Q: The target is a Cro/C1-type HTH DNA-binding domain protein from Peptoniphilus: MLNILKLKGKVAEQNLNMTSLSKKIGMDKNTLYRKISNDGEKLNLGDIKDICKALELSFEDACTIFMNM

The starting nanobody, numbered sequentially along its chain, is: QVQLVESGGGVVQPGRSLRLSCAASGFIGRIFFMGWYRQAPGKQRELVARILVVIDLTNYADSVKGRFTISRDNSKNTMYLQMNSLKPEDTAVYYCAAVLLGSGPHGYAHWGQGTQVTVSS

Predicted complex (target, then binder):
Amino acid sequence: MLNILKLKGKVAEQNLNMTSLSKKIGMDKNTLYRKISNDGEKLNLGDIKDICKALELSFEDACTIFMNM
Amino acid sequence: QVQLVESGGGVVQPGRSLRLSCAASGFIGRIFFMGWYRQAPGKQRELVARILVVIDLTNYADSVKGRFTISRDNSKNTMYLQMNSLKPEDTAVYYCAAVLLGSGPHGYAHWGQGTQVTVSS
């Protein structure tokens, strides 16, 4: 489900890391790590909305990252 | 299960407009994106427009950009396709689709029954 490599790639493209991403979306860093573990099974649609906005993801990038499409 | 019901198709002259609707019901809380696809006789089903449900981010086929607009009314769980400046080439069965947030690489697509749009002089 979650394409963690693509996610990390997009994070790096925005000159961010997982710590600064967590701050940008208003989420505790440890909570973010927990939610993206196990193919992102703990991510809800609200989390995905916040990540899409923070990383300025395109439609295609969002599909690749969150649907492994 | 998710149920999708399209409406608004019909026969119109070139240059006219139609508005398609897709009402979603059932277990809709995990819909990741929705979209309109179309299939002309003897052709493969093709993307027309898609919308990410959570942020209303849209995606259009090049052939319809500037003429078609996808939108949603979240309070009614209904997606719309406003089709302006219709051309004979837009003649097809138009399908509403929903893809749910899930684990599979192809996602779980749900399809409506389709609505016919015919543009002829």

A: Every structure and effect described here is a prediction, with no binding measurements behind it.

Q: Binder G102, in CDR3, only grazes target M67. What does G102F do?

A: The variant ranks about the same, so the starting design remains the baseline. The new ring rests against target M1, apparently too little to matter alone.

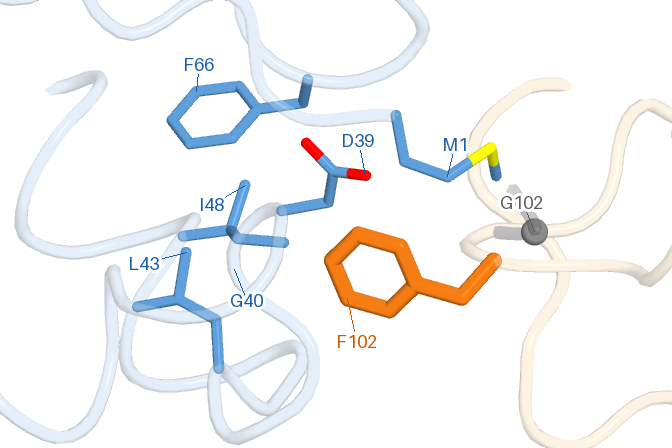
G102F is shown with the old residue in gray, the new one in orange, and target residues, including M1, L43 and I48, in blue. Each close-up shows one of several predicted models, with close polar atoms joined by dashes; the text counts only contacts that most of the models share.

Q: What about F32G in CDR1, where the ring lies against target A62, C63, F66 and M67?

A: Predicted binding is far weaker, and no reliable binding mode emerges. Glycine has no side chain, so it probably leaves this nonpolar patch uncovered. F32 stays.

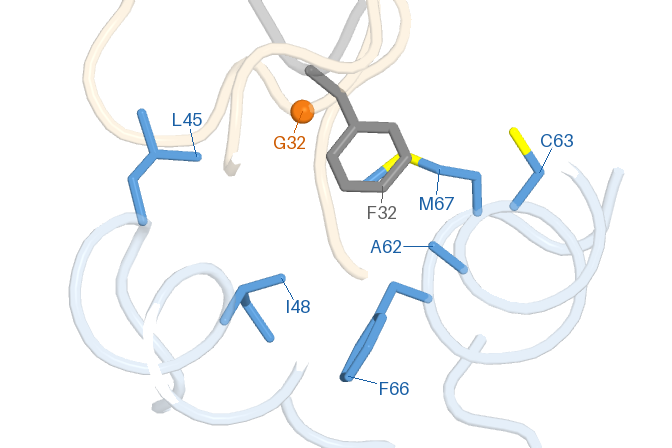
F32G is shown with target A62, C63, F66 and M67.

Q: Binder G29 has only a marginal contact with target L45. How does G29S fare?

A: The ranking is essentially unchanged, and the baseline holds. Serine is just as peripheral to target L45 as glycine.

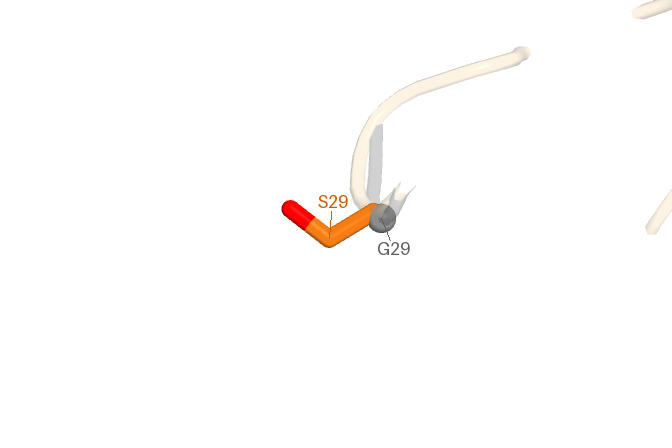
G29S is shown with no target residue near enough to draw.

Q: G29W+V54Q+N59R changes that glycine and two CDR2 residues: V54, against target L45 and K49, and N59, against target F59. What happens?

A: This is a poorer predicted binder and is dropped. Its placement is too uncertain to read contacts from. A polar glutamine may suit target L45 badly, but no single replacement can be blamed.

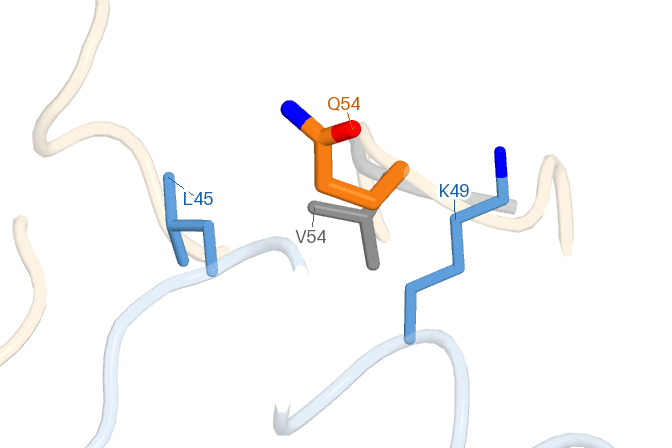
V54Q is shown with target L45 and K49.

Q: And N59Y alone, at that contact with target F59?

A: It ranks worse, with no dependable pose, so the baseline stands. A rigid aromatic ring may be hard to accommodate here, though there are no contacts to confirm that.

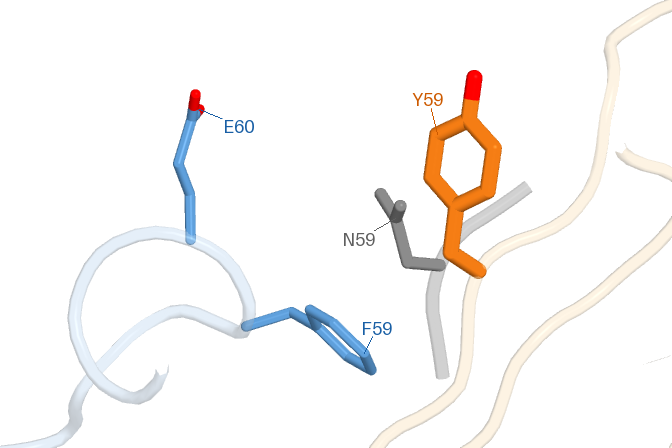
N59Y is shown with target F59 and E60.

Q: In F33L+G102F+A109P, binder F33 starts against target F59, C63 and M69, G102 grazes target M67, and A109 has no lasting contact. What is the result?

A: The modelled interaction gets stronger, and this becomes the baseline. Of those partners, L33 keeps only target F59, while F102 reaches target M1, G40, L43 and I48. Binder I55 gains target C52, and F32 loses target A62. Since G102F alone is neutral, the smaller leucine or the stiffer proline may help its ring settle into a nonpolar site.

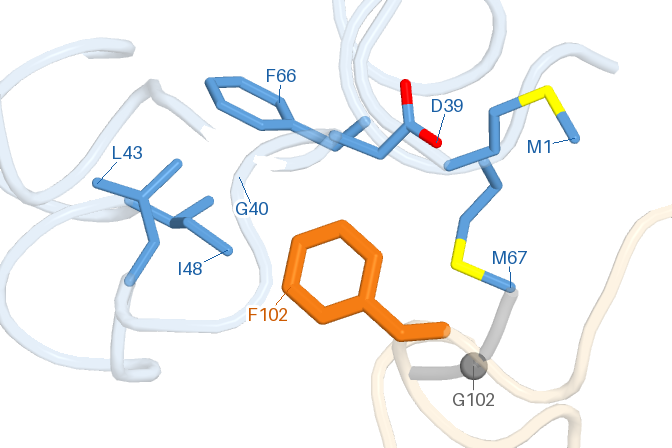
G102F is shown with target M1, G40, L43 and I48.

Q: How about F32W+L52I+L57I+V99P? Binder F32 meets target C63, F66 and M67, both leucines touch target F59, and V99 skims target M67.

A: That combination is expected to reduce affinity sharply and is discarded. No convincing pose forms. Tryptophan might crowd its site, or proline might distort CDR3, but the effects cannot be separated.

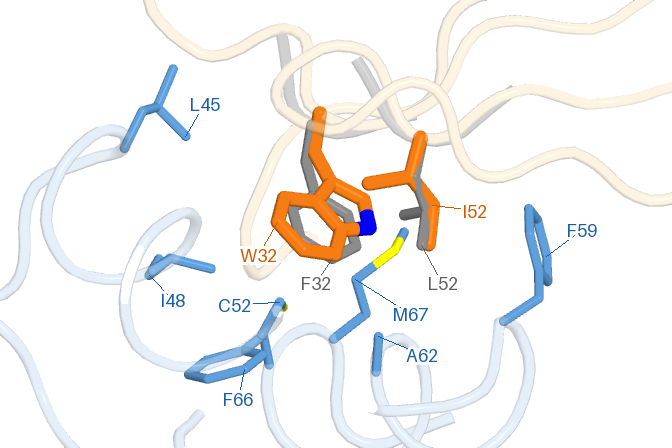
F32W and L52I are shown with target F59, A62, F66 and M67.

Q: What does V54Y do where the valine sits against target L45 and K49?

A: Predicted binding is weaker, so valine stays. Tyrosine keeps target L45 but loses K49, and binder I55 loses target K53. Binder F32 trades target C63 for I48, while V99 and F102 pick up target M67 and F66, respectively. The bulky ring probably shifts CDR2 away from the target helix.

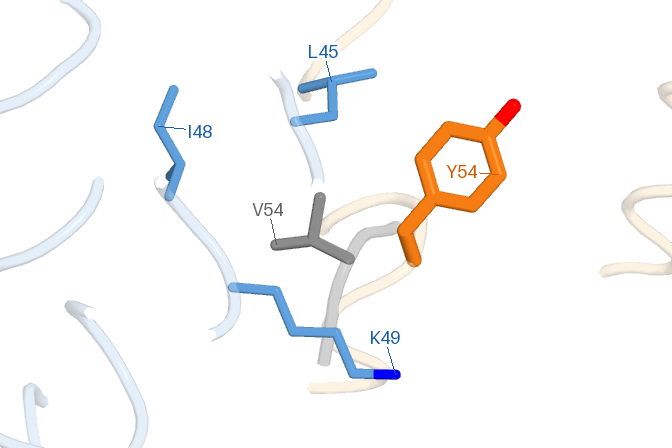
V54Y is shown with target L45, I48 and K49.

Q: F32M+R50V+I51V+V54E alters the ring on target C63, F66 and M67 and the valine on target L45 and K49. Binder R50 contacts target F59, which I51 only brushes. How does it compare?

A: It ranks worse and is not kept. M32 touches target L45, F66 and M67, and positions 50 and 51 relate to target F59 as before. E54 keeps only target L45, forming no salt bridge with K49. Among other shifts, binder L33 loses target F59 and I55 loses target K53. Charge may be unwelcome at position 54, though any of these replacements could contribute.

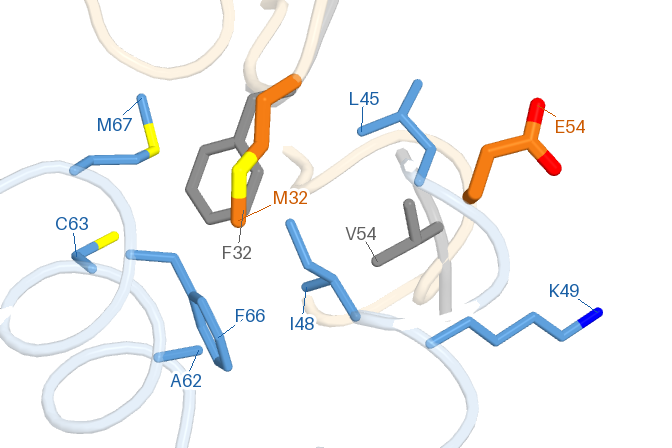
F32M and V54E are shown with target L45, K49, F66 and M67.

Q: Consider L52W+I55F+N59L+P105Q. Binder L52 and N59 touch target F59, I55 lies along target K49, C52 and K53, and P105 meets target M1. What follows?

A: The modelled interaction gets much weaker, leaving the baseline in place. The nanobody has no well-defined position on the target. Two larger aromatic residues could overfill the CDR2 contact, but that is conjecture.

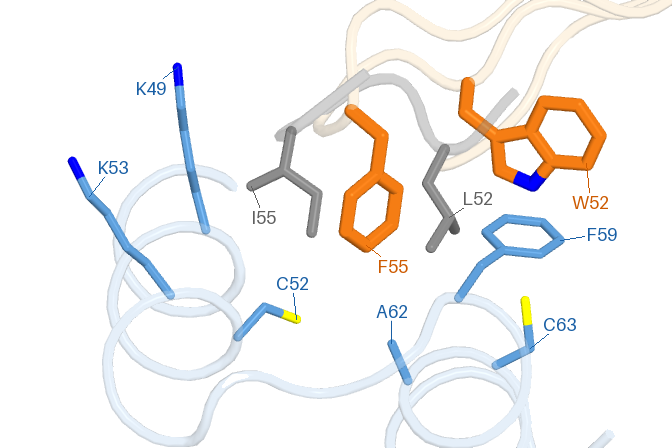
I55F and L52W are shown with target K49, C52, K53 and F59.

Q: What about N59R by itself, replacing the asparagine against target F59?

A: It is expected to enhance affinity and joins the baseline. Arginine keeps target F59 and adds a salt bridge to target E60, although binder I55 loses target K53. Its flexible chain can plausibly lie along the ring while its positive tip reaches the acid. This suggests that the trouble in G29W+V54Q+N59R comes from the other replacements.

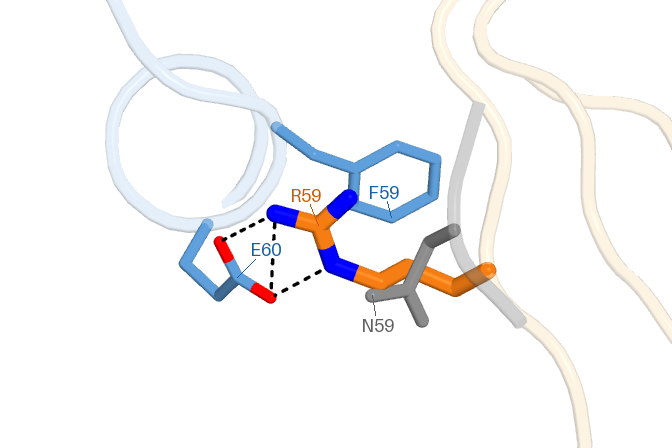
N59R is shown with target F59 and E60.

Q: Binder I28 makes no persistent contact with the target. Does I28T matter?

A: Predicted binding is about the same, so isoleucine is retained. Threonine also stays off the target, and binder I55 regains target K53 without evident benefit.

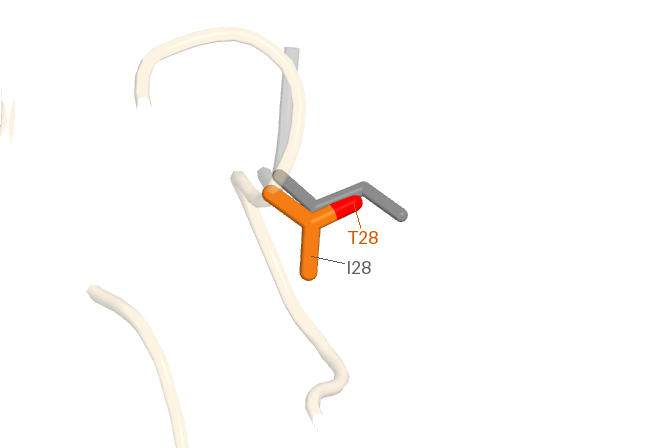
I28T is shown with no target residue within drawing range.

Q: In G29S+V99Q+L100K+L101V, binder G29 skims target L45, V99 and L100 skim target M67, and L101 rests on target I48. How does it do?

A: It is a better predicted binder, and all four replacements enter the baseline. V101 contacts target L45, I48 and F66, and Q99 settles against target M67, while S29 and K100 stay marginal. Binder F102 gains a backbone hydrogen bond with target M1, F32 exchanges target C63 for I48, and I55 recovers target K53. With G29S neutral earlier, a closer CDR3 fit is the likely cause.

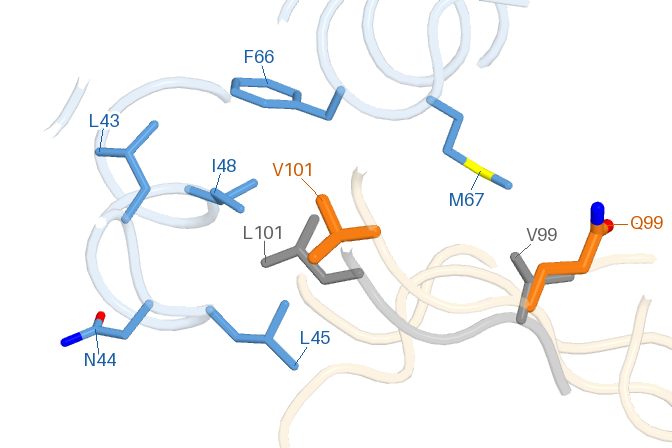
L101V and V99Q are shown with target L45, I48, F66 and M67.

Q: And I31F+L57K+T58G? Binder L57 lies against target S58 and F59, while I31 and T58 only brush target L45 and F59, respectively.

A: The variant ranks worse and is set aside. K57 merely grazes target L57 and F59, and F31 and G58 remain peripheral. Binder L52 gains target C63, but I55 loses target K53. Losing the leucine's nonpolar contact is a plausible cost, and glycine may also loosen the loop.

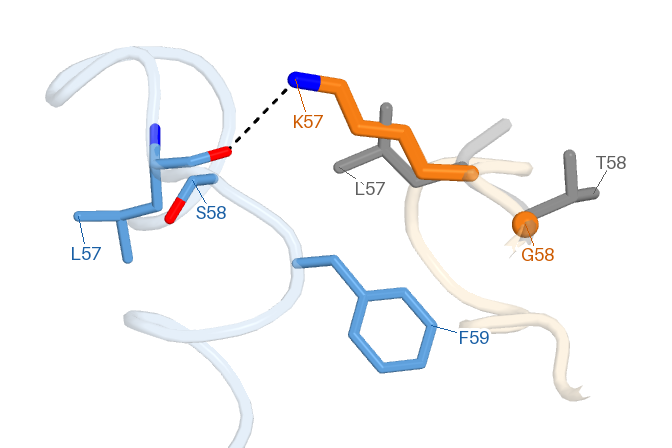
L57K and T58G are shown with target L57, S58 and F59.

Q: R59N+F102G+P109A restores three starting residues. Binder R59 engages target F59 and E60. F102 lies among target M1, L2, G40, L43, I48 and F66, with backbone hydrogen bonds to M1 and F66. P109 has no stable contact. What happens?

A: Predicted binding is much weaker, so the baseline is unchanged. N59 keeps target F59 without the salt bridge. G102 retains the backbone bonds but none of the ring's contacts, and binder V101 loses target L45 and F66. Backbone pairing apparently cannot make up for these losses, though each replacement's share is unresolved.

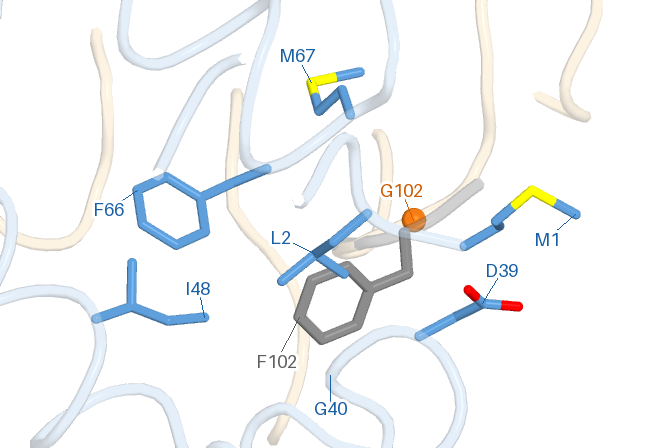
F102G is shown with target M1, L2, G40, I48 and F66.

Q: What of I55G+R59N+G104S? Binder I55 touches target C52 and K53, R59 engages target F59 and E60, and G104 shares a backbone hydrogen bond with target M67.

A: The modelled interaction gets weaker, and nothing is carried forward. Neither G55 nor S104 holds a steady contact, and N59 keeps only target F59. The lost packing, salt bridge and hydrogen bond could each contribute.

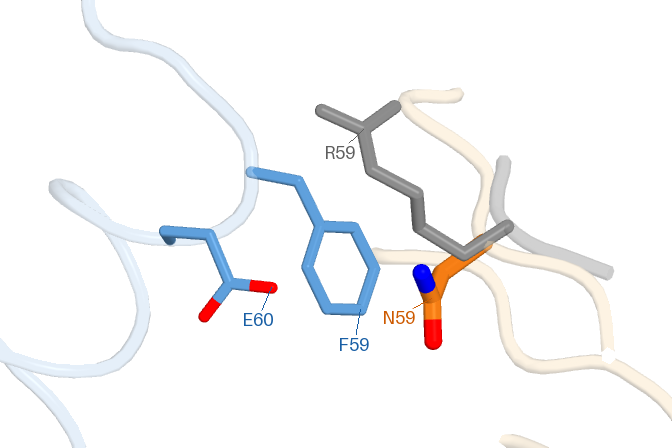
R59N is shown with target F59 and E60.

Q: Which design ranks best overall?

A: The one carrying G29S+F33L+N59R+V99Q+L100K+L101V+G102F+A109P ranks far better than the start, and its interface is predicted with moderate confidence. Its sequence is: QVQLVESGGGVVQPGRSLRLSCAASGFISRIFLMGWYRQAPGKQRELVARILVVIDLTRYADSVKGRFTISRDNSKNTMYLQMNSLKPEDTAVYYCAAQKVFSGPHGYPHWGQGTQVTVSS

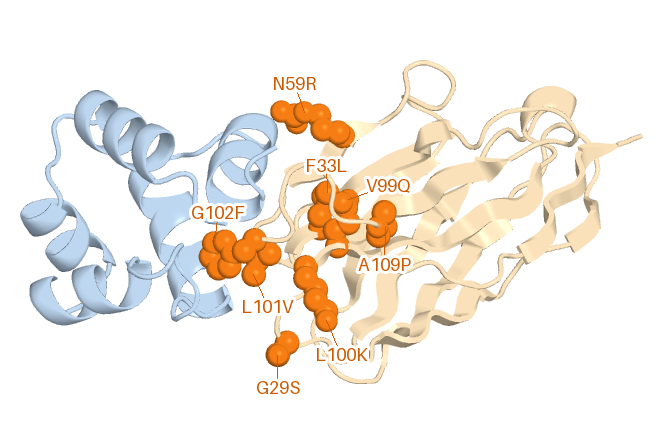
The whole final complex is shown with the target in pale blue, the binder in pale orange, and side chains that differ from the start as orange spheres.

Q: What does this target want from a binder?

A: The predictions favor nonpolar cover for target L45, I48, F66 and M67, supplied by binder F32, V101 and F102, although F102 appears helpful only alongside other replacements. Backbone hydrogen bonds from binder F102 and G104 accompany that packing, and Q99 lies against target M67.

In CDR2, they favor aliphatic V54 and I55 along the target helix from L45 to K53. Binder L33, R50, L52 and L57 surround target F59. Arginine at binder position 59, pairing with target E60, is the one gain traced to a single replacement.

They disfavor glycine at binder position 32 and tyrosine at 54 or 59. On the less direct evidence of combined replacements, they also argue against polar residues at 54 or 57, large aromatics at 32, 52 or 55 in place of the existing residues, and removing the side chain at 55 or 102.